Q: The target is the antibiotic biosynthesis monooxygenase of Deinococcus psychrotolerans: MMSTSVFIRHVTQPGERETVHSIWERHMAPNITTNGDHEAYFYCFDDNNQDVIVVYQQYTNAESAASFLQTPAYLAYLQEVEPYLMGPAEVTAASPIWVKKTS

The starting binder is a nanobody, numbered sequentially along its chain: EVQLVESGGGLVQAGESLRLSCAASGSLEDLLVMGWYRQPPGKQREGVAAISLIGTAVYAESVKGRFAISKANAKNTVYLQMNSLRPEDTAVYYCKVYLTRASYWGQGTQVTVSS

Here is the predicted structure of the unmutated complex.
């Protein structure tokens, strides 16, 4: 089974990046923390654009990635965050073919 | 590549019911979530309800117990049953569908609840 990578780029409404972060932290962070199928998750602020968030996440497989998108936490996040985003996210699904081992 | 057709809005008295429909067509093979949003007069658009492909539903607190979201999988159609309507529910209601890499909005349908 190959892991699945998902790269996401969000543009927020002007000045709303911290608002989006707060909504994500309330709904998503607890559920990601306990999800054994999230192998990695990086929630990042773009250093050069104050209204851009970039996310890397890695799942055990494509099925676990799809399954997370159907959870109540994800649906609640989608609905609450909508007014603070500027359009749909850019999403790239990918296969990690080399991963650096750490500790 | 995805078209949404919303229907069922209108003018009703407080306490009455309406049922909104949103039929999706086009390239839907990776449809994941269907939902309803509303924009009250002079206010920001807000979430109302959403339903996943497998039937998991969520609701805004202000509508919980009064509104019910459902879907007809064979028709790619999502419904919003709105019971016990209040003047505060007055808004343009929008359907939104989420696919893996894209999302699409409907045109909106007006719901007006008079006292």
């Amino acid at each position: 089974m190959m892991s699945t990578s998902v790269f996401i780029r969000h543009v927020t409404q002007p000045g709303e990046r911290e608002t989006v972060h707060s909504i994500w932290e309330r709904h998503m962070a607890p559920n990601i923390t306990t999800n054994g199928d999230h192998e990695a998750y990086f929630y990042c602020f773009d250093d050069n654009n104050q209204d851009v968030i970039v996310v890397y996440q890695q799942y055990t497989n494509a099925e676990s990635a799809a399954s997370f998108l159907q959870t109540p936490a994800y649906l609640a996040y989608l609905q609450e965050v909508e007014p603070y985003l500027m359009g749909p996210a850019e999403v790239t699904a990918a296969s990690p073919i080399w991963v650096k081992k750490t500790s | 590549e995805v078209q949404l057709v919303e229907s069922g809005g209108g003018l009703v008295q407080a306490g009455e019911s309406l049922r909104l429909s949103c039929a999706a067509s086009g390239s839907l093979e990776d449809l994941l979530v269907m939902g309803w949003y509303r924009q009250p007069p002079g206010k920001q658009r807000e979430g109302v309800a959403a339903i996943s492909l497998i039937g998991t539903a969520v609701y805004a607190e202000s509508v919980k117990g009064r509104f019910a979201i459902s879907k007809a999988n064979a028709k790619n159609t999502v419904y919003l049953q709105m019971n016990s309507l209040r003047p505060e529910d007055t808004a343009v209601y929008y359907c939104k569908v989420y696919l893996t890499r894209a999302s699409y909005w409907g045109q909106g349908t007006q719901v007006t609840v008079s006292s």

A: Every structure and binding outcome here is computed, not measured.

Q: Is the binder's L53Y/T56L variant expected to keep, gain or lose binding?

A: It is likely to lose much of it. In CDR2, L53 grazes target Q70 and T56 rests on target P72. The candidate has no reliable pose. Added bulk may crowd this loop, but neither substitution can be singled out.

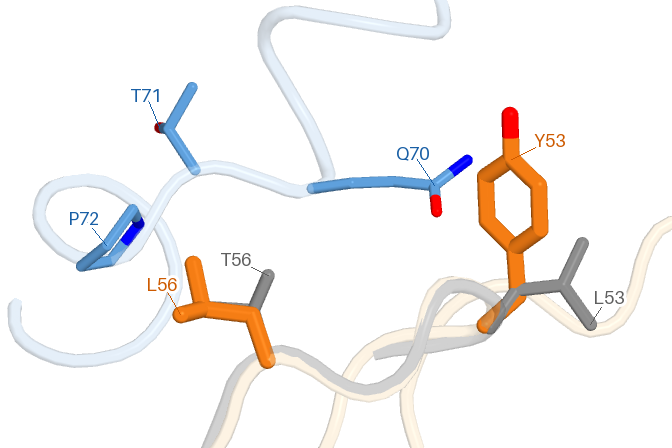
L53Y/T56L laid onto the earlier pose near target Q70, T71 and P72, with old side chains gray, new ones orange and target residues blue. Each close-up shows one of several predicted models, with close polar atoms joined by dashes; some don't hold up in repeat predictions, and the text doesn't count them.

Q: Rate K96E: helps, hurts, or neutral?

A: It is predicted to hurt badly. K96 in CDR3 forms a salt bridge with target E82. Glutamate would set two negative charges together, which probably explains why no dependable pose emerges.

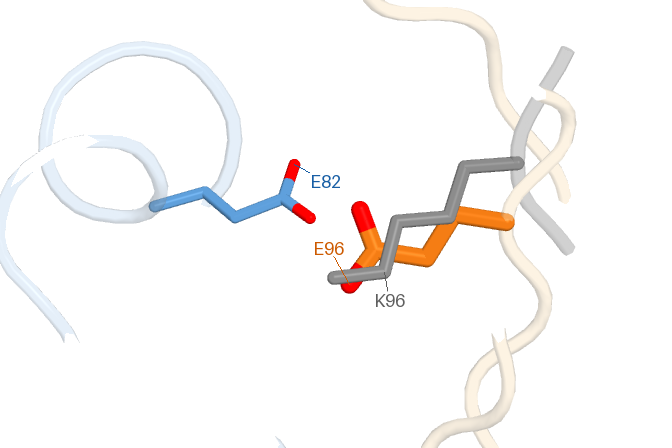
K96E beside target E82.

Q: Tighter or looser binding after L53M/I54K?

A: Neither, really, as modelled, although the pose changes. M53 has no steady contact, and position 54 trades packing and a backbone hydrogen bond at target Q70 for a salt bridge with target E82. The starting design remains the reference.

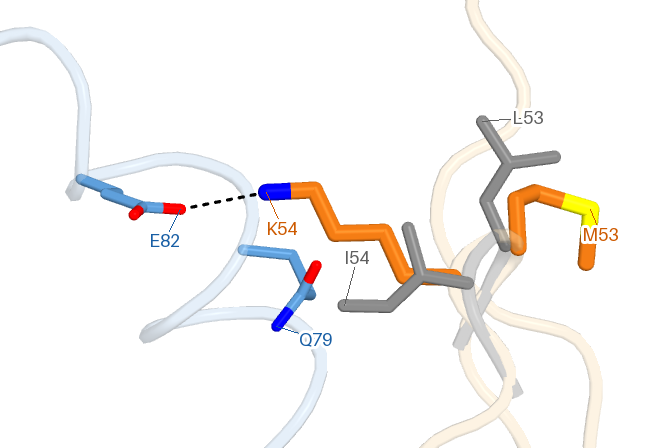
L53M/I54K near target Q79 and E82, with the old binder laid onto the new pose.

Q: Does A50Y/K96H improve or worsen binding?

A: It worsens predicted binding sharply, leaving no trustworthy pose. A50 in CDR2 fits against target L75 and Q79, where tyrosine may lack room. Histidine, shorter and mostly uncharged, is also a poor replacement for lysine at target E82. Either could be responsible.

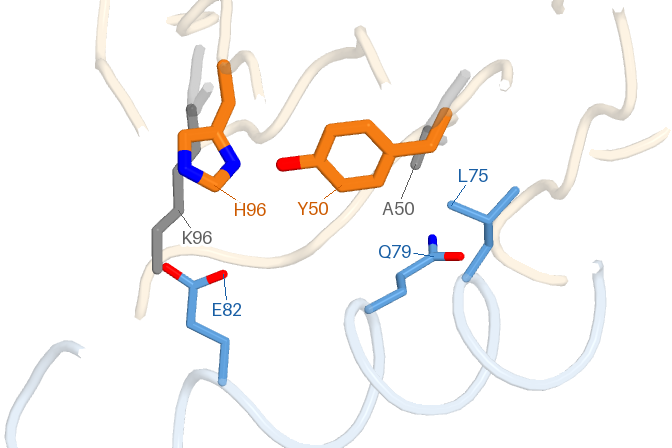
A50Y/K96H with target L75, Q79 and E82.

Q: What consequence does G35L have for binding?

A: Computed binding becomes far weaker. G35 in CDR1 only brushes target Q79, yet with leucine the binder finds no convincing pose. Glycine's lack of a side chain may be what leaves space for the target helix.

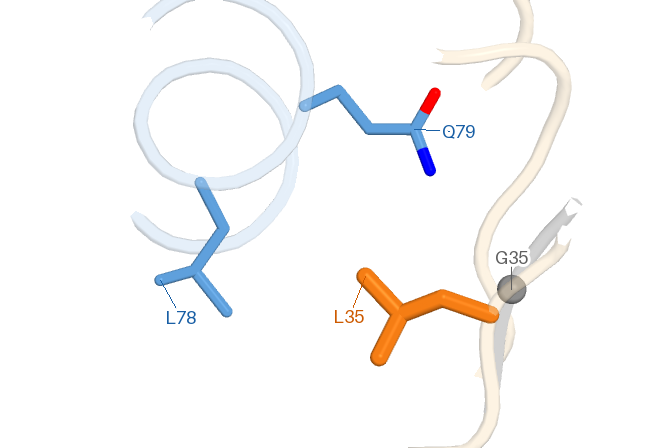
G35L near target L78 and Q79.

Q: If we make T100M, do we lose affinity?

A: No, we are predicted to gain it. T100 in CDR3 has no steady contact, whereas the longer, flexible methionine reaches target A66 and L69, plausibly covering a hydrophobic patch. Binder L32 also picks up target Q70. This candidate becomes the reference.

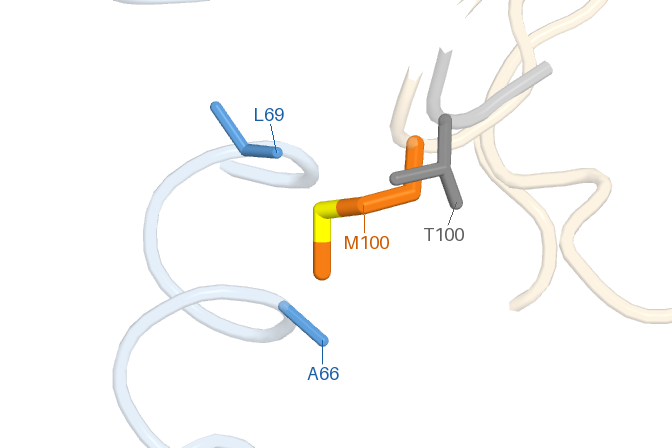
T100M with target A66 and L69.

Q: Should V33L/V58L keep, gain or lose binding?

A: A heavy loss is expected. V33 in CDR1 and V58 in CDR2 both lie against target L75, and V58 also meets target P72. With two leucines, no clear pose forms, suggesting that at least one site is already full.

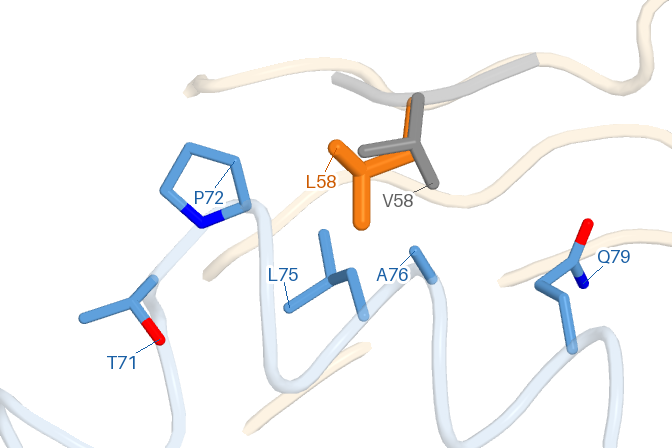
V58L laid onto the earlier pose near target P72, L75, A76 and Q79.

Q: Does S52L help, hurt, or make no difference?

A: It hurts greatly in the prediction. The small CDR2 serine nestles against target Q70 and L75. Leucine yields no reliable pose, probably because it is too large for that gap.

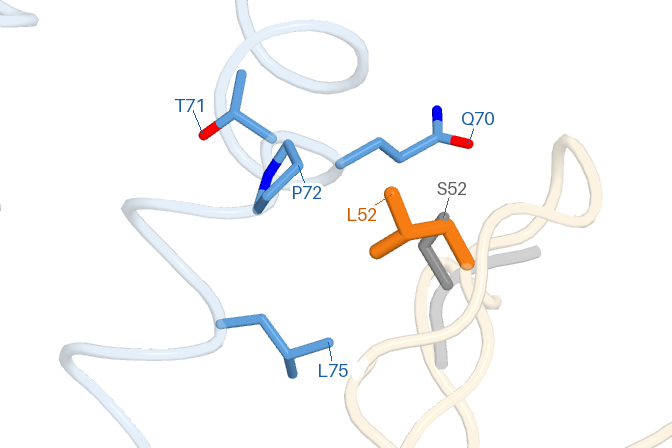
S52L among target Q70, T71, P72 and L75.

Q: Is binding tighter or looser with V58M/M100W?

A: Much looser, as computed. M58 keeps target L75 but exchanges P72 for A76 and Q79. W100 keeps target L69 and exchanges A66 for V6, A65 and A93. Meanwhile, binder framework residue Y37 loses its hydrogen bond to the target L78 backbone. The larger side chains reach farther, but may unseat the binder.

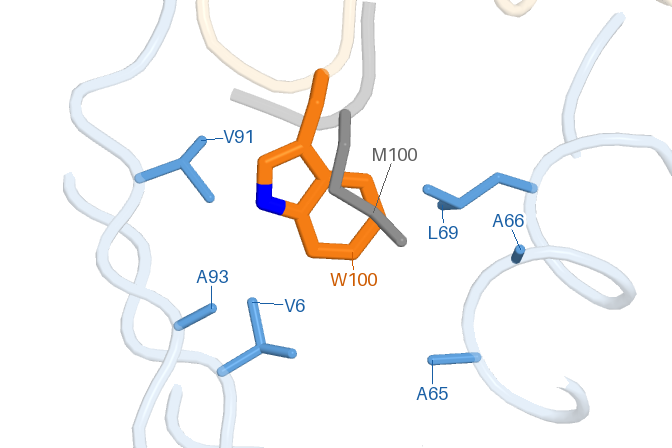
M100W among target V6, A65, A66, L69, V91 and A93.

Q: Can you tell me whether S52N improves or worsens binding?

A: It is predicted to worsen it severely. Serine's fit against target Q70 and L75 gives way to an uncertain pose. Asparagine is polar too, so size looks the likelier problem.

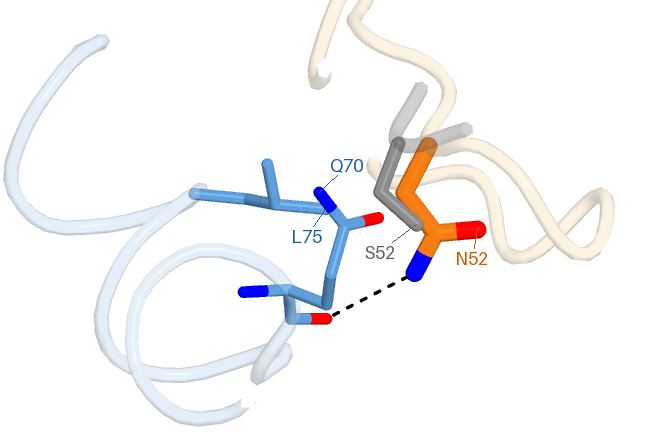
S52N beside target Q70 and L75.

Q: What does L32V/A57T do to binding?

A: Modelled binding becomes stronger. V32 in CDR1 keeps target L69 but releases Q70, while position 57 in CDR2 has no steady contact before or after. Binder V33 gains packing on target L78, and binder S52 and T56 gain hydrogen bonds to target Q70, though binder W36 loses its backbone bond to target Q79. The loops may settle better, but the credit cannot be divided. This is the new reference.

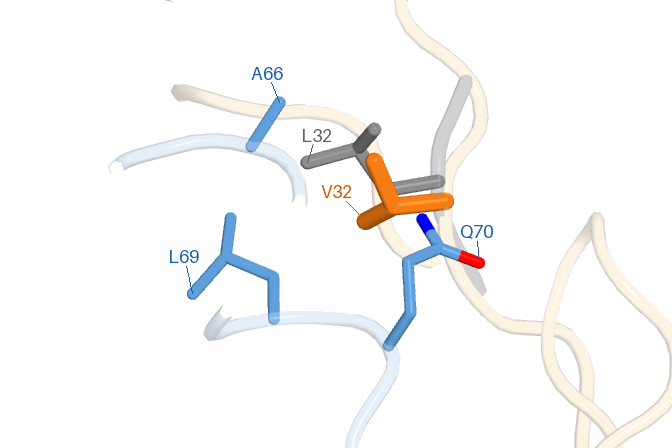
L32V near target A66, L69 and Q70.

Q: If we make S52N on this reference, do we lose affinity?

A: Yes, predicted affinity falls steeply. N52 hydrogen-bonds to the target Q70 backbone but lacks serine's packing on Q70 and L75. Binder I54 and T56 lose their bonds to target Q70, suggesting a displaced loop. New contacts from binder L53 to target Q70 and binder Y98 to target E82 do not compensate.

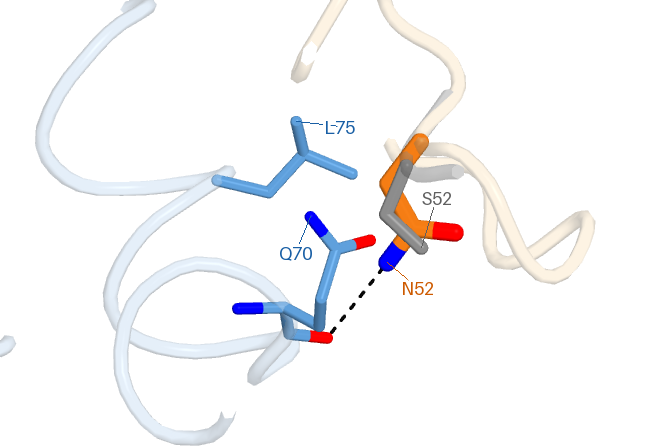
S52N with target Q70 and L75.

Q: Is L53Q/I54K expected to keep, gain or lose binding?

A: It is likely to keep it. Both positions retain their backbone hydrogen bonds to target Q70, and K54 packs there as isoleucine does. Main-chain bonding may explain the tolerance for different side chains. The reference stands.

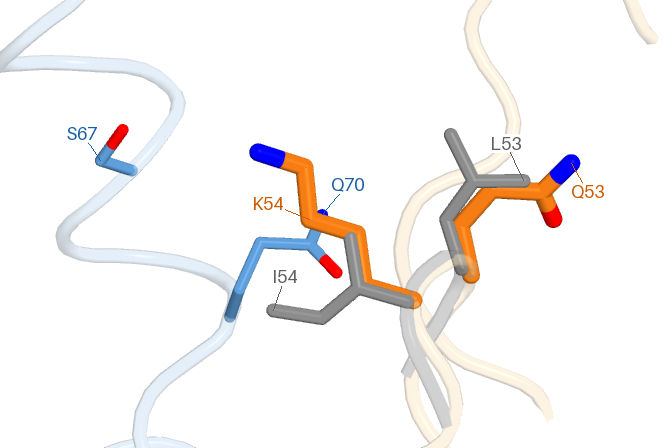
L53Q/I54K near target S67 and Q70.

Q: Rate V33T: helps, hurts, or neutral?

A: It hurts markedly, by prediction. Valine touches target L75 and L78, threonine only L75, and binder Y37 loses a hydrogen bond to target Q79. The two side chains are similar in shape, so the hydroxyl probably suits this hydrophobic spot poorly.

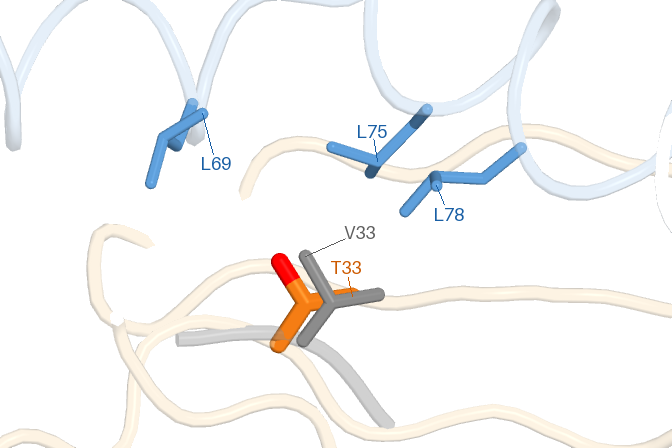
V33T with target L69, L75 and L78.

Q: Tighter or looser after Y98L?

A: Far looser in the model. Y98 in CDR3 lies on target L78. Leucine keeps that contact and adds target Y74, but binder Y37 loses its bond to the target L78 backbone. The aromatic ring may help hold the helix in position.

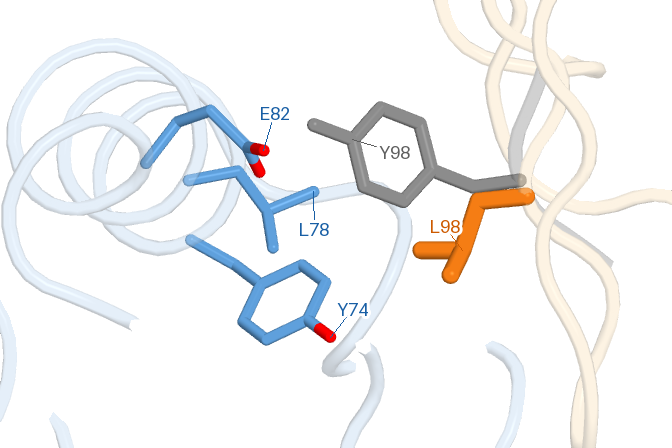
Y98L near target Y74, L78 and E82.

Q: Does L53Q/T56N improve or worsen binding?

A: It improves predicted binding. Both positions keep their hydrogen bonds to target Q70, and N56 still rests on target P72. Binder S52 adds a bond to the target Q70 backbone, and binder V58 reaches target A76, hinting at a better-seated CDR2. L53Q is neutral alongside I54K, but that does not isolate T56N. Both substitutions enter the reference.

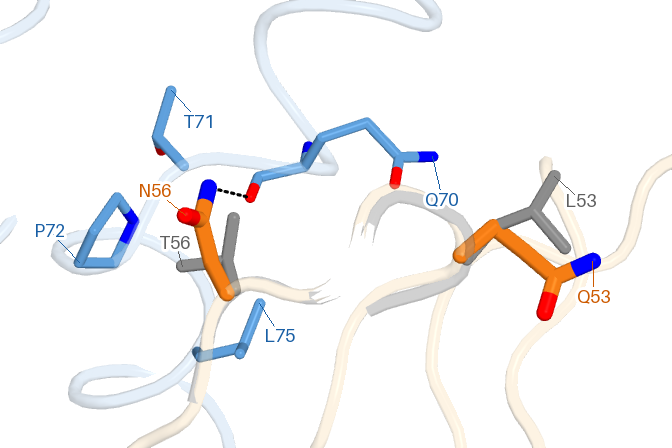
L53Q/T56N with target Q70, T71, P72 and L75.

Q: What consequence does S52R/R101A have?

A: Binding is computed to become much weaker, with no dependable pose. Arginine replaces a serine tucked against target Q70 and L75, while alanine removes the CDR3 side chain that lies on target V91. Crowding at 52 fits the other substitutions there, though R101A may contribute.

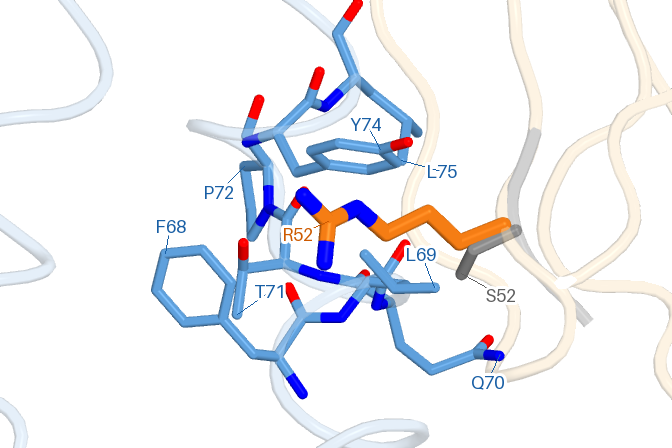
S52R laid onto the earlier pose near target L69, Q70, P72 and L75.

Q: If we make Y98L on the current reference, do we lose affinity?

A: Yes, expected affinity drops a long way. Leucine now touches target Y74 instead of L78. Binder Y37 again loses its bond to the target L78 backbone, binder A50 leaves target L75, and binder S52 loses a bond to target Q70. Tyrosine seems to support contacts well beyond its own.

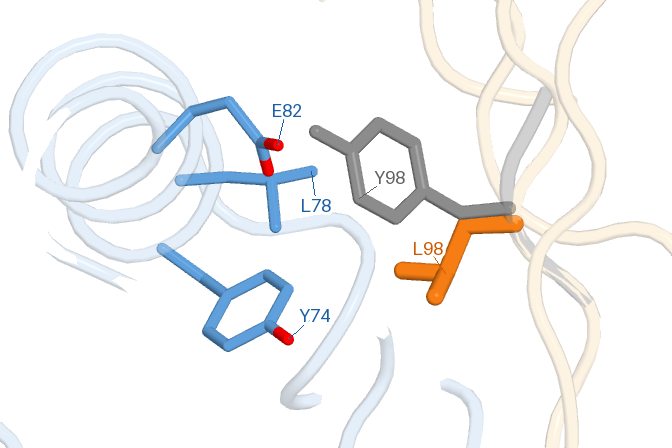
Y98L beside target Y74, L78 and E82.

Q: Is A50P/I54R likely to keep, gain or lose binding?

A: A large loss is predicted. P50 still meets target L75 and Q79, and R54 keeps target Q70 while adding packing and a hydrogen bond at S67. However, binder Y37 and A49 lose their hold on target Q79. Proline may distort the strand, though its effect is not isolated.

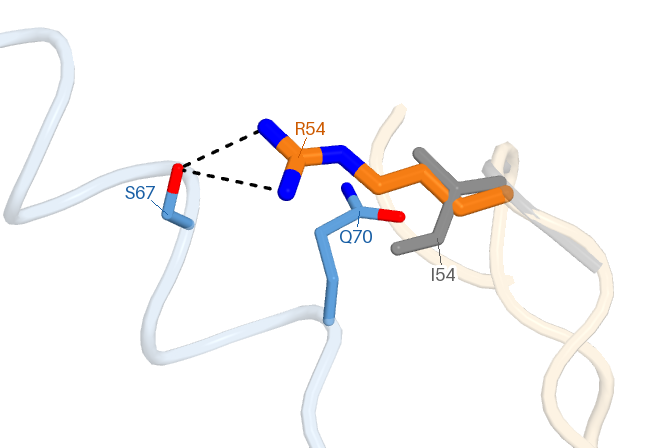
I54R with target S67 and Q70.

Q: Which design is best overall, and what does this target want?

A: The best carries L32V/L53Q/T56N/A57T/T100M and is predicted to bind far better than the start: EVQLVESGGGLVQAGESLRLSCAASGSLEDLVVMGWYRQPPGKQREGVAAISQIGNTVYAESVKGRFAISKANAKNTVYLQMNSLRPEDTAVYYCKVYLMRASYWGQGTQVTVSS

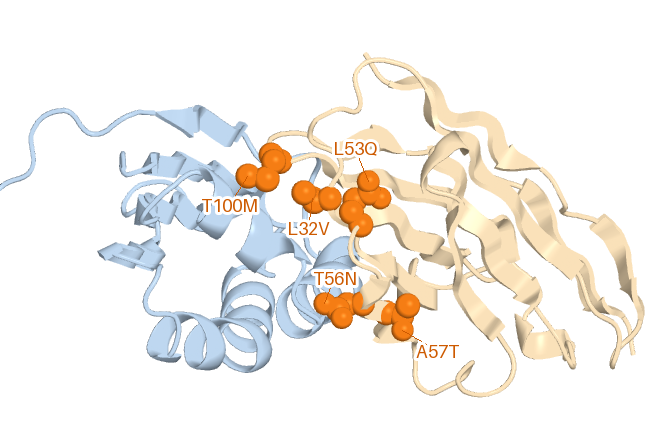
The whole final complex, with the target pale blue, the binder pale orange and side chains that differ from the start as orange spheres.

The predictions favor a close fit along the target's helices. At target L75 and L78, they favor compact, nonpolar V33, A50 and V58 on the binder, with aromatic Y98 and room left by G35. Target Q70 suits a small serine at binder 52, surrounded by hydrogen bonds from Q53, I54 and N56. Target Q79 is held by the binder's Y37 and the backbone of V48 and A49, while target E82 calls for the positive charge of binder K96. Around target A66 and L69, the binder's flexible M100 and nearby V32 supply hydrophobic cover.

They disfavor enlarging binder 35 or 52, a hydroxyl at 33, a negative charge at 96 and leucine at 98. Extra bulk at 33, 50 or 58, or tryptophan at 100, is suspect too, though seen only in paired substitutions. New contacts appear to be a poor trade whenever they cost binder Y37 its hydrogen bonds to target L78 or Q79.